The starting design is a helical minibinder of 83 residues, modelled against shikimate kinase from Eubacteriales.

The target sequence: MKSNIVLIGLMGSGKTTIGKKLSKLLNMKFVDVDQFIEEQFGLITKLFEKGEEYFRNIESKAVELLSSHKNSVISTGGGVVLRPKNISQLKQDGLVFYLDRPIEDIIKTVNSETRPLLKNGREILYNLRKVREPLYIQYCDYHINNVVMNNAISKIISIYKQQMNNTVD

The starting design: MEEEEEEISEEELRKLMRAMAKIFRELGEKGDLEGLLRVVEVMNKLAERIPNERLKYMFVDRFSEAFLRALEYIERRQKRKRQ

Structure prediction before any mutation:
């Protein structure tokens, strides 16, 4: 019986904002993997300094701990899909939704002081998507286009409630 | 340029990625936005020299995430700054 909603997708795809709204609308607990990592282990930027494998091991540990929650909305970091074991653990009790937000919308909504930086470095977001989107598509249970946030939220709720009603098996 | 080897080994690439992550963190802490972009430009040029596509994609993915994490840190710090 799957009771969790798991959100995957690029940084800036709306995982935290949509996740918090979903948790309120569905009376579920909200959990953020990156926030948990920082609370338990320190700033992610410092963890990356120790090496990618070091950070990914911590991220996998956090996923293992947080995937055992029930009736929770779990927002994940953009790189969680880089290890298939993270996804299999999240799927044990959760439905995985890929939040697909157009990169140009992500750029438009960042802070006005950092927007010129991300505009000049927009290749960064396209680089991440090139590597990660095939994984998001491969591993997700549902692919959600986040062009209009309320439509994305409504679709996730509809799918989740349908799956809960069908969960005799 | 930080690398001048014929074909970079996976171990050497990992050392480079750790050094790069440190640079991104330090520039983010200083709020040095132009420095962040300059490091990205250098890293893109280094990526063009990586013939193994798996290692190339891993390298590009890692420095791209490190850049966005540094940017995120700057945004959070600016939110907390005194007006």
């Amino acid at each position: 019986m799957k009771s969790n909603i798991v959100l995957i997708g690029l940084m800036g795809s709306g995982k935290t904002t949509i996740g918090k709204k979903l948790s309120k609308l569905l009376n579920m607990k909200f959990v953020d993997v990156d926030q948990f990592i920082e609370e338990q282990f320190g700033l992610i930027t410092k963890l990356f300094e120790k090496g990618e494998e070091y950070f990914r091991n911590i991220e996998s540990k956090a996923v293992e701990l947080l995937s055992s929650h029930k009736n929770s909305v779990i927002s994940t970091g953009g790189g969680v899909v880089l290890r298939p074991k993270n996804i299999s653990q999240l799927k044990q009790d959760g439905l995985v939704f890929y939040l697909d937000r157009p990169i140009e919308d992500i750029i438009k909504t960042v802070n006005s002081e950092t927007r010129p930086l991300l505009k000049n470095g927009r290749e960064i977001l396209y680089n991440l998507r090139k590597v990660r989107e095939p994984l998001y598509i491969q591993y997700c249970d549902y692919h959600i286009n986040n062009v209009v946030m309320n439509n994305a939220i409504s679709k996730i709720i509809s799918i989740y409630k349908q799956q809960m009603n069908n969960t005799v098996d | 340029m930080e690398e001048e080897e014929e074909e970079i080994s996976e171990e050497e690439l990992r050392k480079l990625m750790r050094a790069m992550a440190k640079i991104f963190r330090e520039l983010g802490e200083k709020g040095d936005l132009e420095g962040l972009l300059r490091v990205v430009e250098v890293m893109n040029k280094l990526a063009e020299r990586i013939p193994n596509e798996r290692l190339k994609y891993m390298f590009v993915d890692r420095f791209s995430e490190a850049f966005l994490r540094a940017l995120e840190y700057i945004e959070r710090r600016q939110k907390r700054k005194r007006q």

The binder's helix 4 lies along the target, setting hydrophobic side chains against M11, L117, I124 and L128 and charged ones against D34, E38, E52, R56 and R132. Helix 2 meets the target stretch from T45 to G51, while helix 3 reaches L117, N120 and I124. All structures and binding outcomes here are computed predictions, not measurements. Each step makes replacements in the binder, starting from the current lead, the best design so far.

What does L37→Y do? L37, in helix 3, rests against the target's L117 and N120. The variant ranks about level with the start, which remains the lead. Tyrosine hydrogen-bonds to the backbone of target L117 and L118, but binder F67, L71 and E75 lose contacts with L117 or T114, perhaps cancelling the gain.

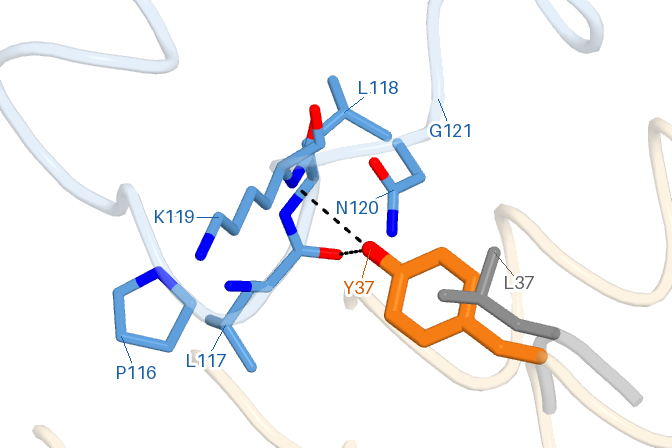
L37→Y beside target residues P116 to G121, with the old side chain gray, the new one orange and the target blue. Throughout, dashed lines are the polar contacts of just the one model drawn; the text goes by what most predictions agree on, which may be fewer bonds.

How does V40→I + Y73→L + R82→H fare? V40 touches the target's I124, Y73 only grazes L43, and R82 has no lasting partner. The set is predicted to improve binding and becomes the lead. I40 stays on I124, L73 meets T45, and H82 remains free, while binder L71 and E75 let go of T114. Better hydrophobic fit is plausible, though no single replacement can be credited.

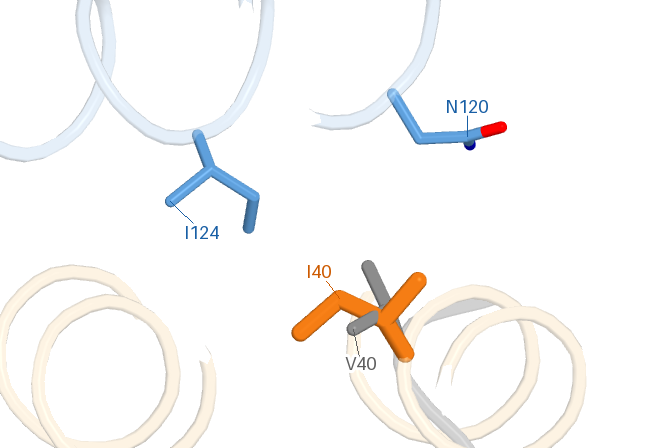
V40→I with target N120 and I124.

What happens with A66→R? A66, in helix 4, makes no consistent contact with the target. This replacement is predicted to stabilize the complex and is carried forward. Arginine lies against target F48 and forms a salt bridge with E52, so its length and positive tip probably reach partners that alanine cannot.

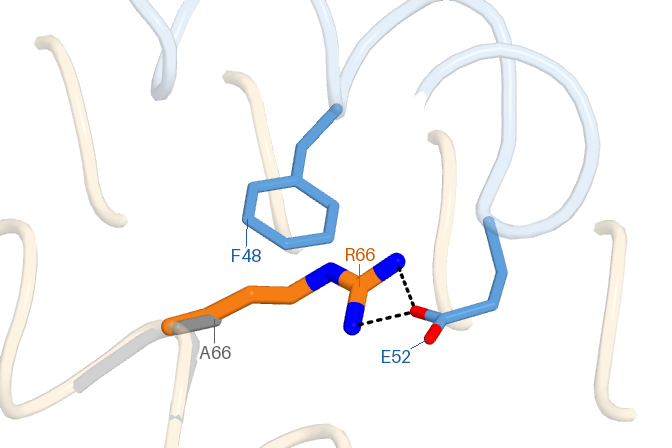
A66→R with target F48 and E52.

And E65→D + R69→M + Q78→G? E65 touches target F48 and pairs with R56 and R132, R69 pairs with D34 and touches I44, and Q78 hydrogen-bonds to E113. Together the replacements are predicted to be harmless, and the lead is unchanged. The shorter D65 keeps only R132, G78 loses its partner, and M69 lies against I44, T45 and F48. That hydrophobic contact may offset the polar losses.

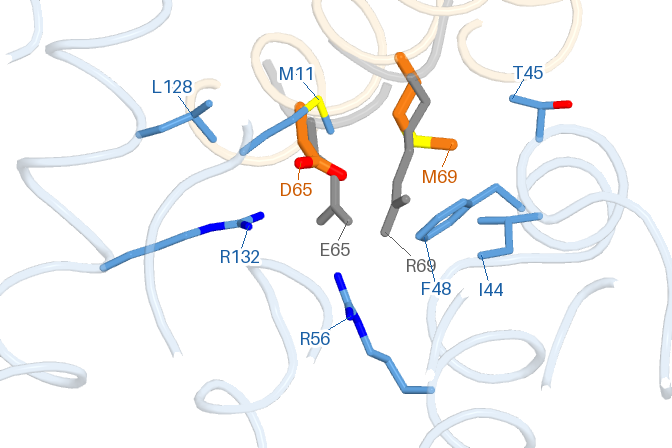
R69→M and E65→D with target residues including I44, F48, R56 and R132.

What comes of D61→M? D61, in helix 4, touches the target's V131 and forms a salt bridge with R132. The variant is far less likely to bind, by the model, and is dropped. It cannot be placed reliably, so its contacts are unknown, but losing the negative charge beside R132 is a likely cause.

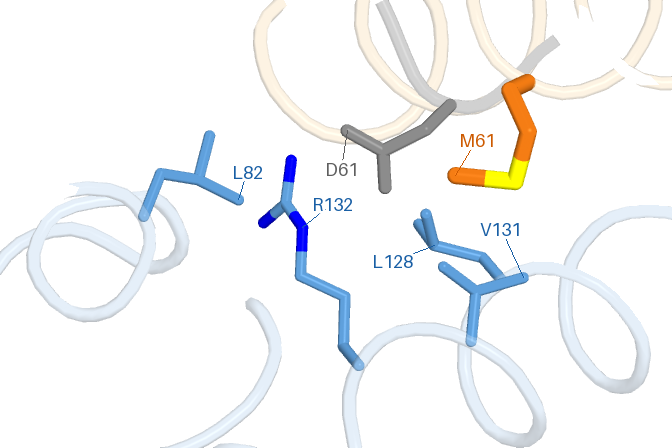
D61→M with target L82, L128, V131 and R132.

What about D61→H + S64→M + R66→Y? D61 pairs with target R132, S64 nestles against I124 and L128, and R66 meets F48 and E52. This set ranks far below the current lead, with no dependable bound arrangement. It removes charged partners for R132 and E52 and may crowd the space around position 64, but these effects cannot be separated.

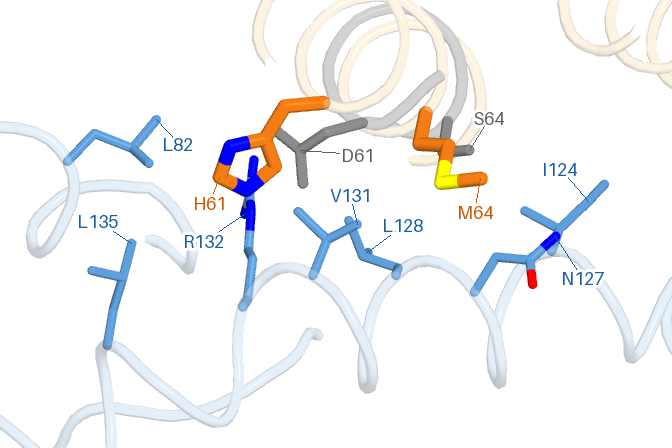
D61→H and S64→M with target residues including I124, L128, V131 and R132.

How does the design respond to R18→G + R25→Q + E65→R? R18 touches target K50 and G51, R25 lies along T45 and K46 and pairs with E49, and E65 pairs with R56 and R132. The combination is predicted to impair binding severely and is discarded. Its placement is uncertain. An arginine facing R56 and R132 could be repelled, although the weakened helix 2 contacts may matter too.

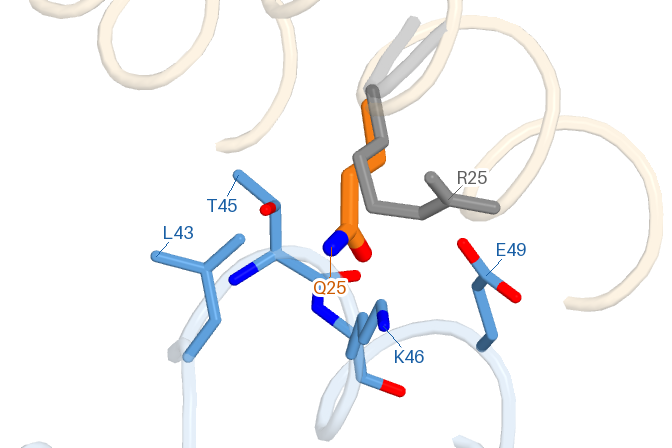
R25→Q, laid onto the earlier design's pose, with target L43, T45, K46 and E49.

What does D61→N bring? Here the aspartate that touches target V131 and pairs with R132 becomes an amide of similar size. The replacement is predicted to be very harmful, so D61 stays. N61 still touches V131 and hydrogen-bonds to R132, but the salt bridge is gone, as is that between binder R62 and target E52. Since the shape hardly changes, charge appears to be what this position needs.

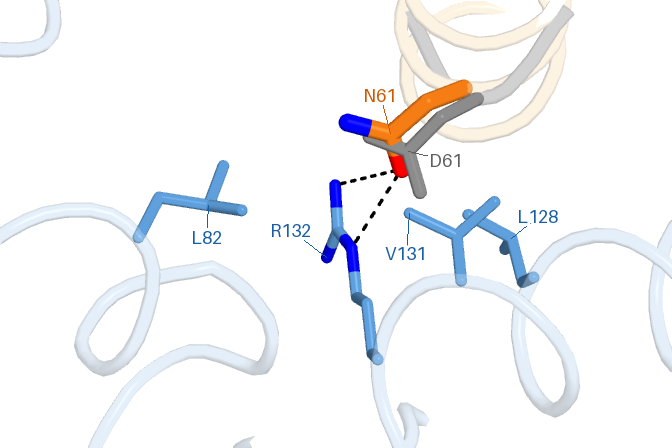
D61→N with target L82, L128, V131 and R132.

Where does F67→H leave the design? F67, in helix 4, sits against the target's L117 and I124. The variant ranks much lower and is set aside. No trustworthy pose emerges, but a smaller, polar ring is probably a poor match for these hydrophobic side chains.

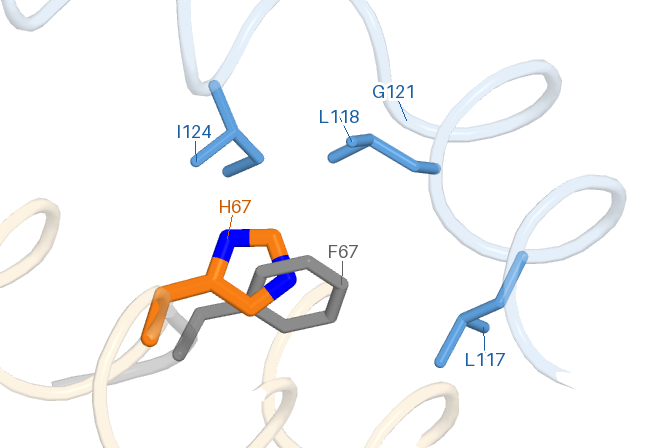
F67→H, laid onto the earlier design's pose, with target L117, L118, G121 and I124.

What follows from R25→Y + L37→F + S64→E? R25 pairs with target E49, L37 touches L117, and S64 lies against I124 and L128. These replacements are predicted to destabilize the complex greatly and are not kept. The model finds no convincing placement. A charge pressed against hydrophobic residues at position 64 could be responsible, as could the lost salt bridge or the bulkier F37.

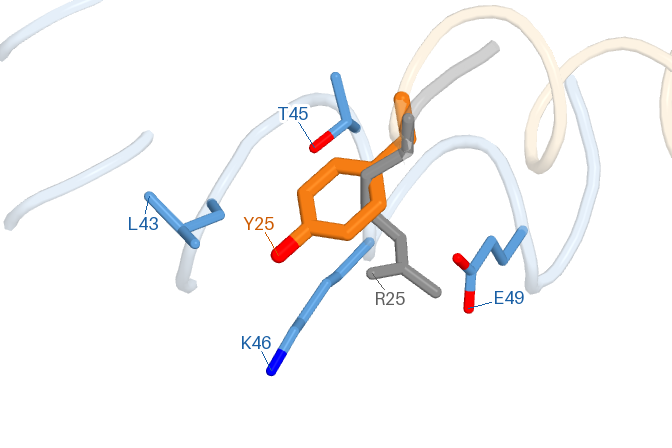
R25→Y with target L43, T45, K46 and E49.

What is the effect of Y57→V? Y57, in helix 4, lies against the target's K130 and hydrogen-bonds to it. The variant is more likely to bind, by the model, and takes over as lead. Valine only brushes K130 and V131, while binder S64 gains a hydrogen bond to N127. The smaller side chain may let the helix settle better, though the contacts do not fully explain the gain.

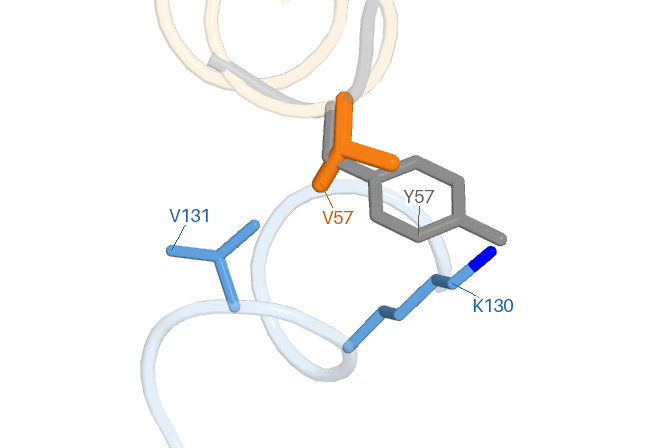
Y57→V with target K130 and V131.

How does N44→Q + R69→Y + E72→R turn out? N44 has no regular partner, R69 touches target M11 and I44 and pairs with D34, and E72 touches M11. The set ranks higher and is the new lead. Y69 spreads across M11, I44 and F48 and hydrogen-bonds to D34, R72 forms salt bridges with D34 and E38, and Q44 stays free. Binder I74 and E75 lose contacts. Positions 69 and 72 seem to divide the hydrophobic and acidic surfaces between them, but neither is tested alone.

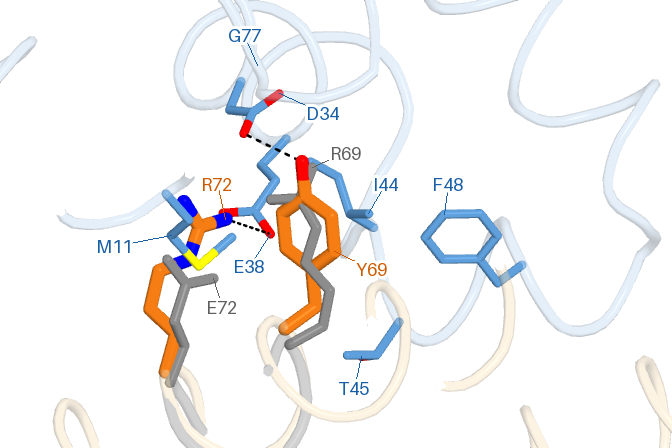
R69→Y and E72→R with target residues including M11, D34, E38, I44 and F48.

What does R25→F change? R25, in helix 2, runs along target T45 and K46 to pair with E49. The replacement is predicted to impair binding, so the arginine stays. Phenylalanine touches T45 and F48 but gives up K46 and E49. Its hydrophobic contact apparently does not repay the lost salt bridge.

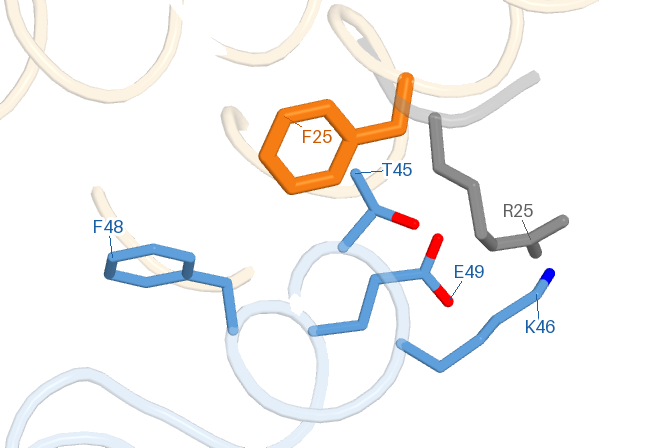
R25→F with target T45, K46, F48 and E49.

And R18→H + I40→Y + R72→H? R18 touches target K50 and G51, I40 touches I124, and R72 pairs with D34 and E38. The variant ranks below the current lead and is left behind. H18 keeps the same partners and Y40 adds a hydrogen bond to N127, but H72 touches only M11, and binder S64 slips off I124. The lost salt bridges are a plausible, unisolated cause.

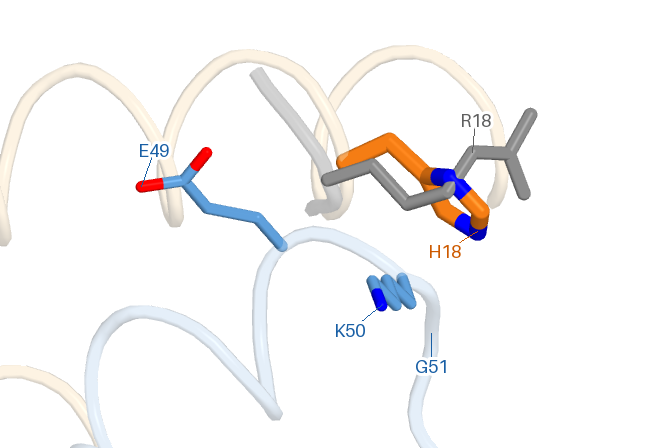
R18→H with target E49, K50 and G51.

How does K22→Y + V60→T + E65→W perform? K22 touches target E49, V60 touches N127, and E65 lies against F48 and pairs with R56 and R132. The set is predicted to be very harmful and is not adopted. Y22 stays on E49, T60 scarcely reaches N127, and W65 contacts M11, G78, L128 and R132 without any salt bridge. Binder S64 and L68 lose I124. Lost charge and added bulk at position 65 may contribute, though the other replacements could share the blame.

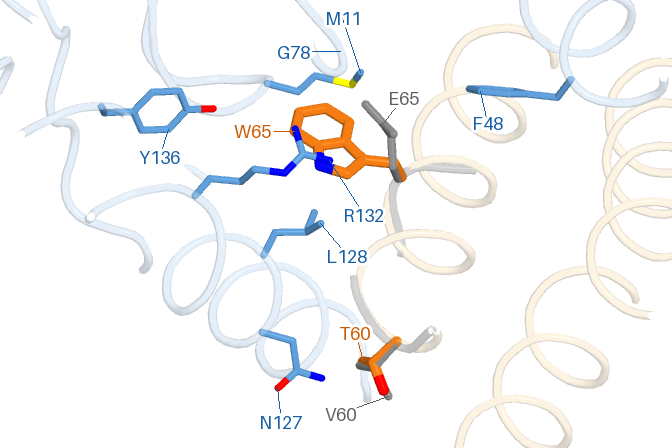
E65→W and V60→T with target residues including M11, F48, N127, L128 and R132.

The best design overall carries V40→I + N44→Q + Y57→V + A66→R + R69→Y + E72→R + Y73→L + R82→H. It ranks far above the start, and its interface is predicted with confidence.

Its sequence: MEEEEEEISEEELRKLMRAMAKIFRELGEKGDLEGLLRVIEVMQKLAERIPNERLKVMFVDRFSERFLYALRLIERRQKRKHQ

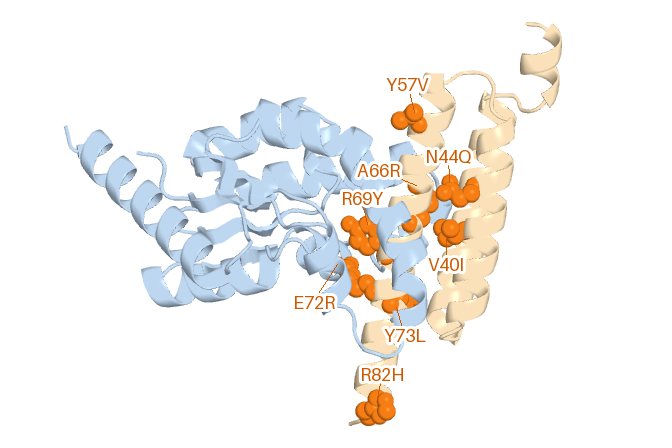
The whole final complex, with the target pale blue, the binder pale orange and side chains that differ from the start as orange spheres.

For this target, the predictions favor a hydrophobic helix face bordered by well-matched charges. The clearest preferences, from single replacements, are an acid at binder position 61 for target R132, a hydrophobic ring at 67 for L117 and I124, and arginines at 66 for E52 and at 25 for E49. Valine is preferred to tyrosine at 57.

Combined replacements suggest, less firmly, an acid at 65 near target R56 and R132, a small residue at 64 against I124 and L128, tyrosine at 69 over M11, I44 and F48, and arginine at 72 for D34 and E38. Binder L37, I40 and L68 complete the modelled hydrophobic face. The predictions argue against neutralizing position 61, putting a polar ring at 67, or trading the salt bridge at 25 for aromatic bulk, and they advise caution with large side chains at 64 and positive or aromatic ones at 65.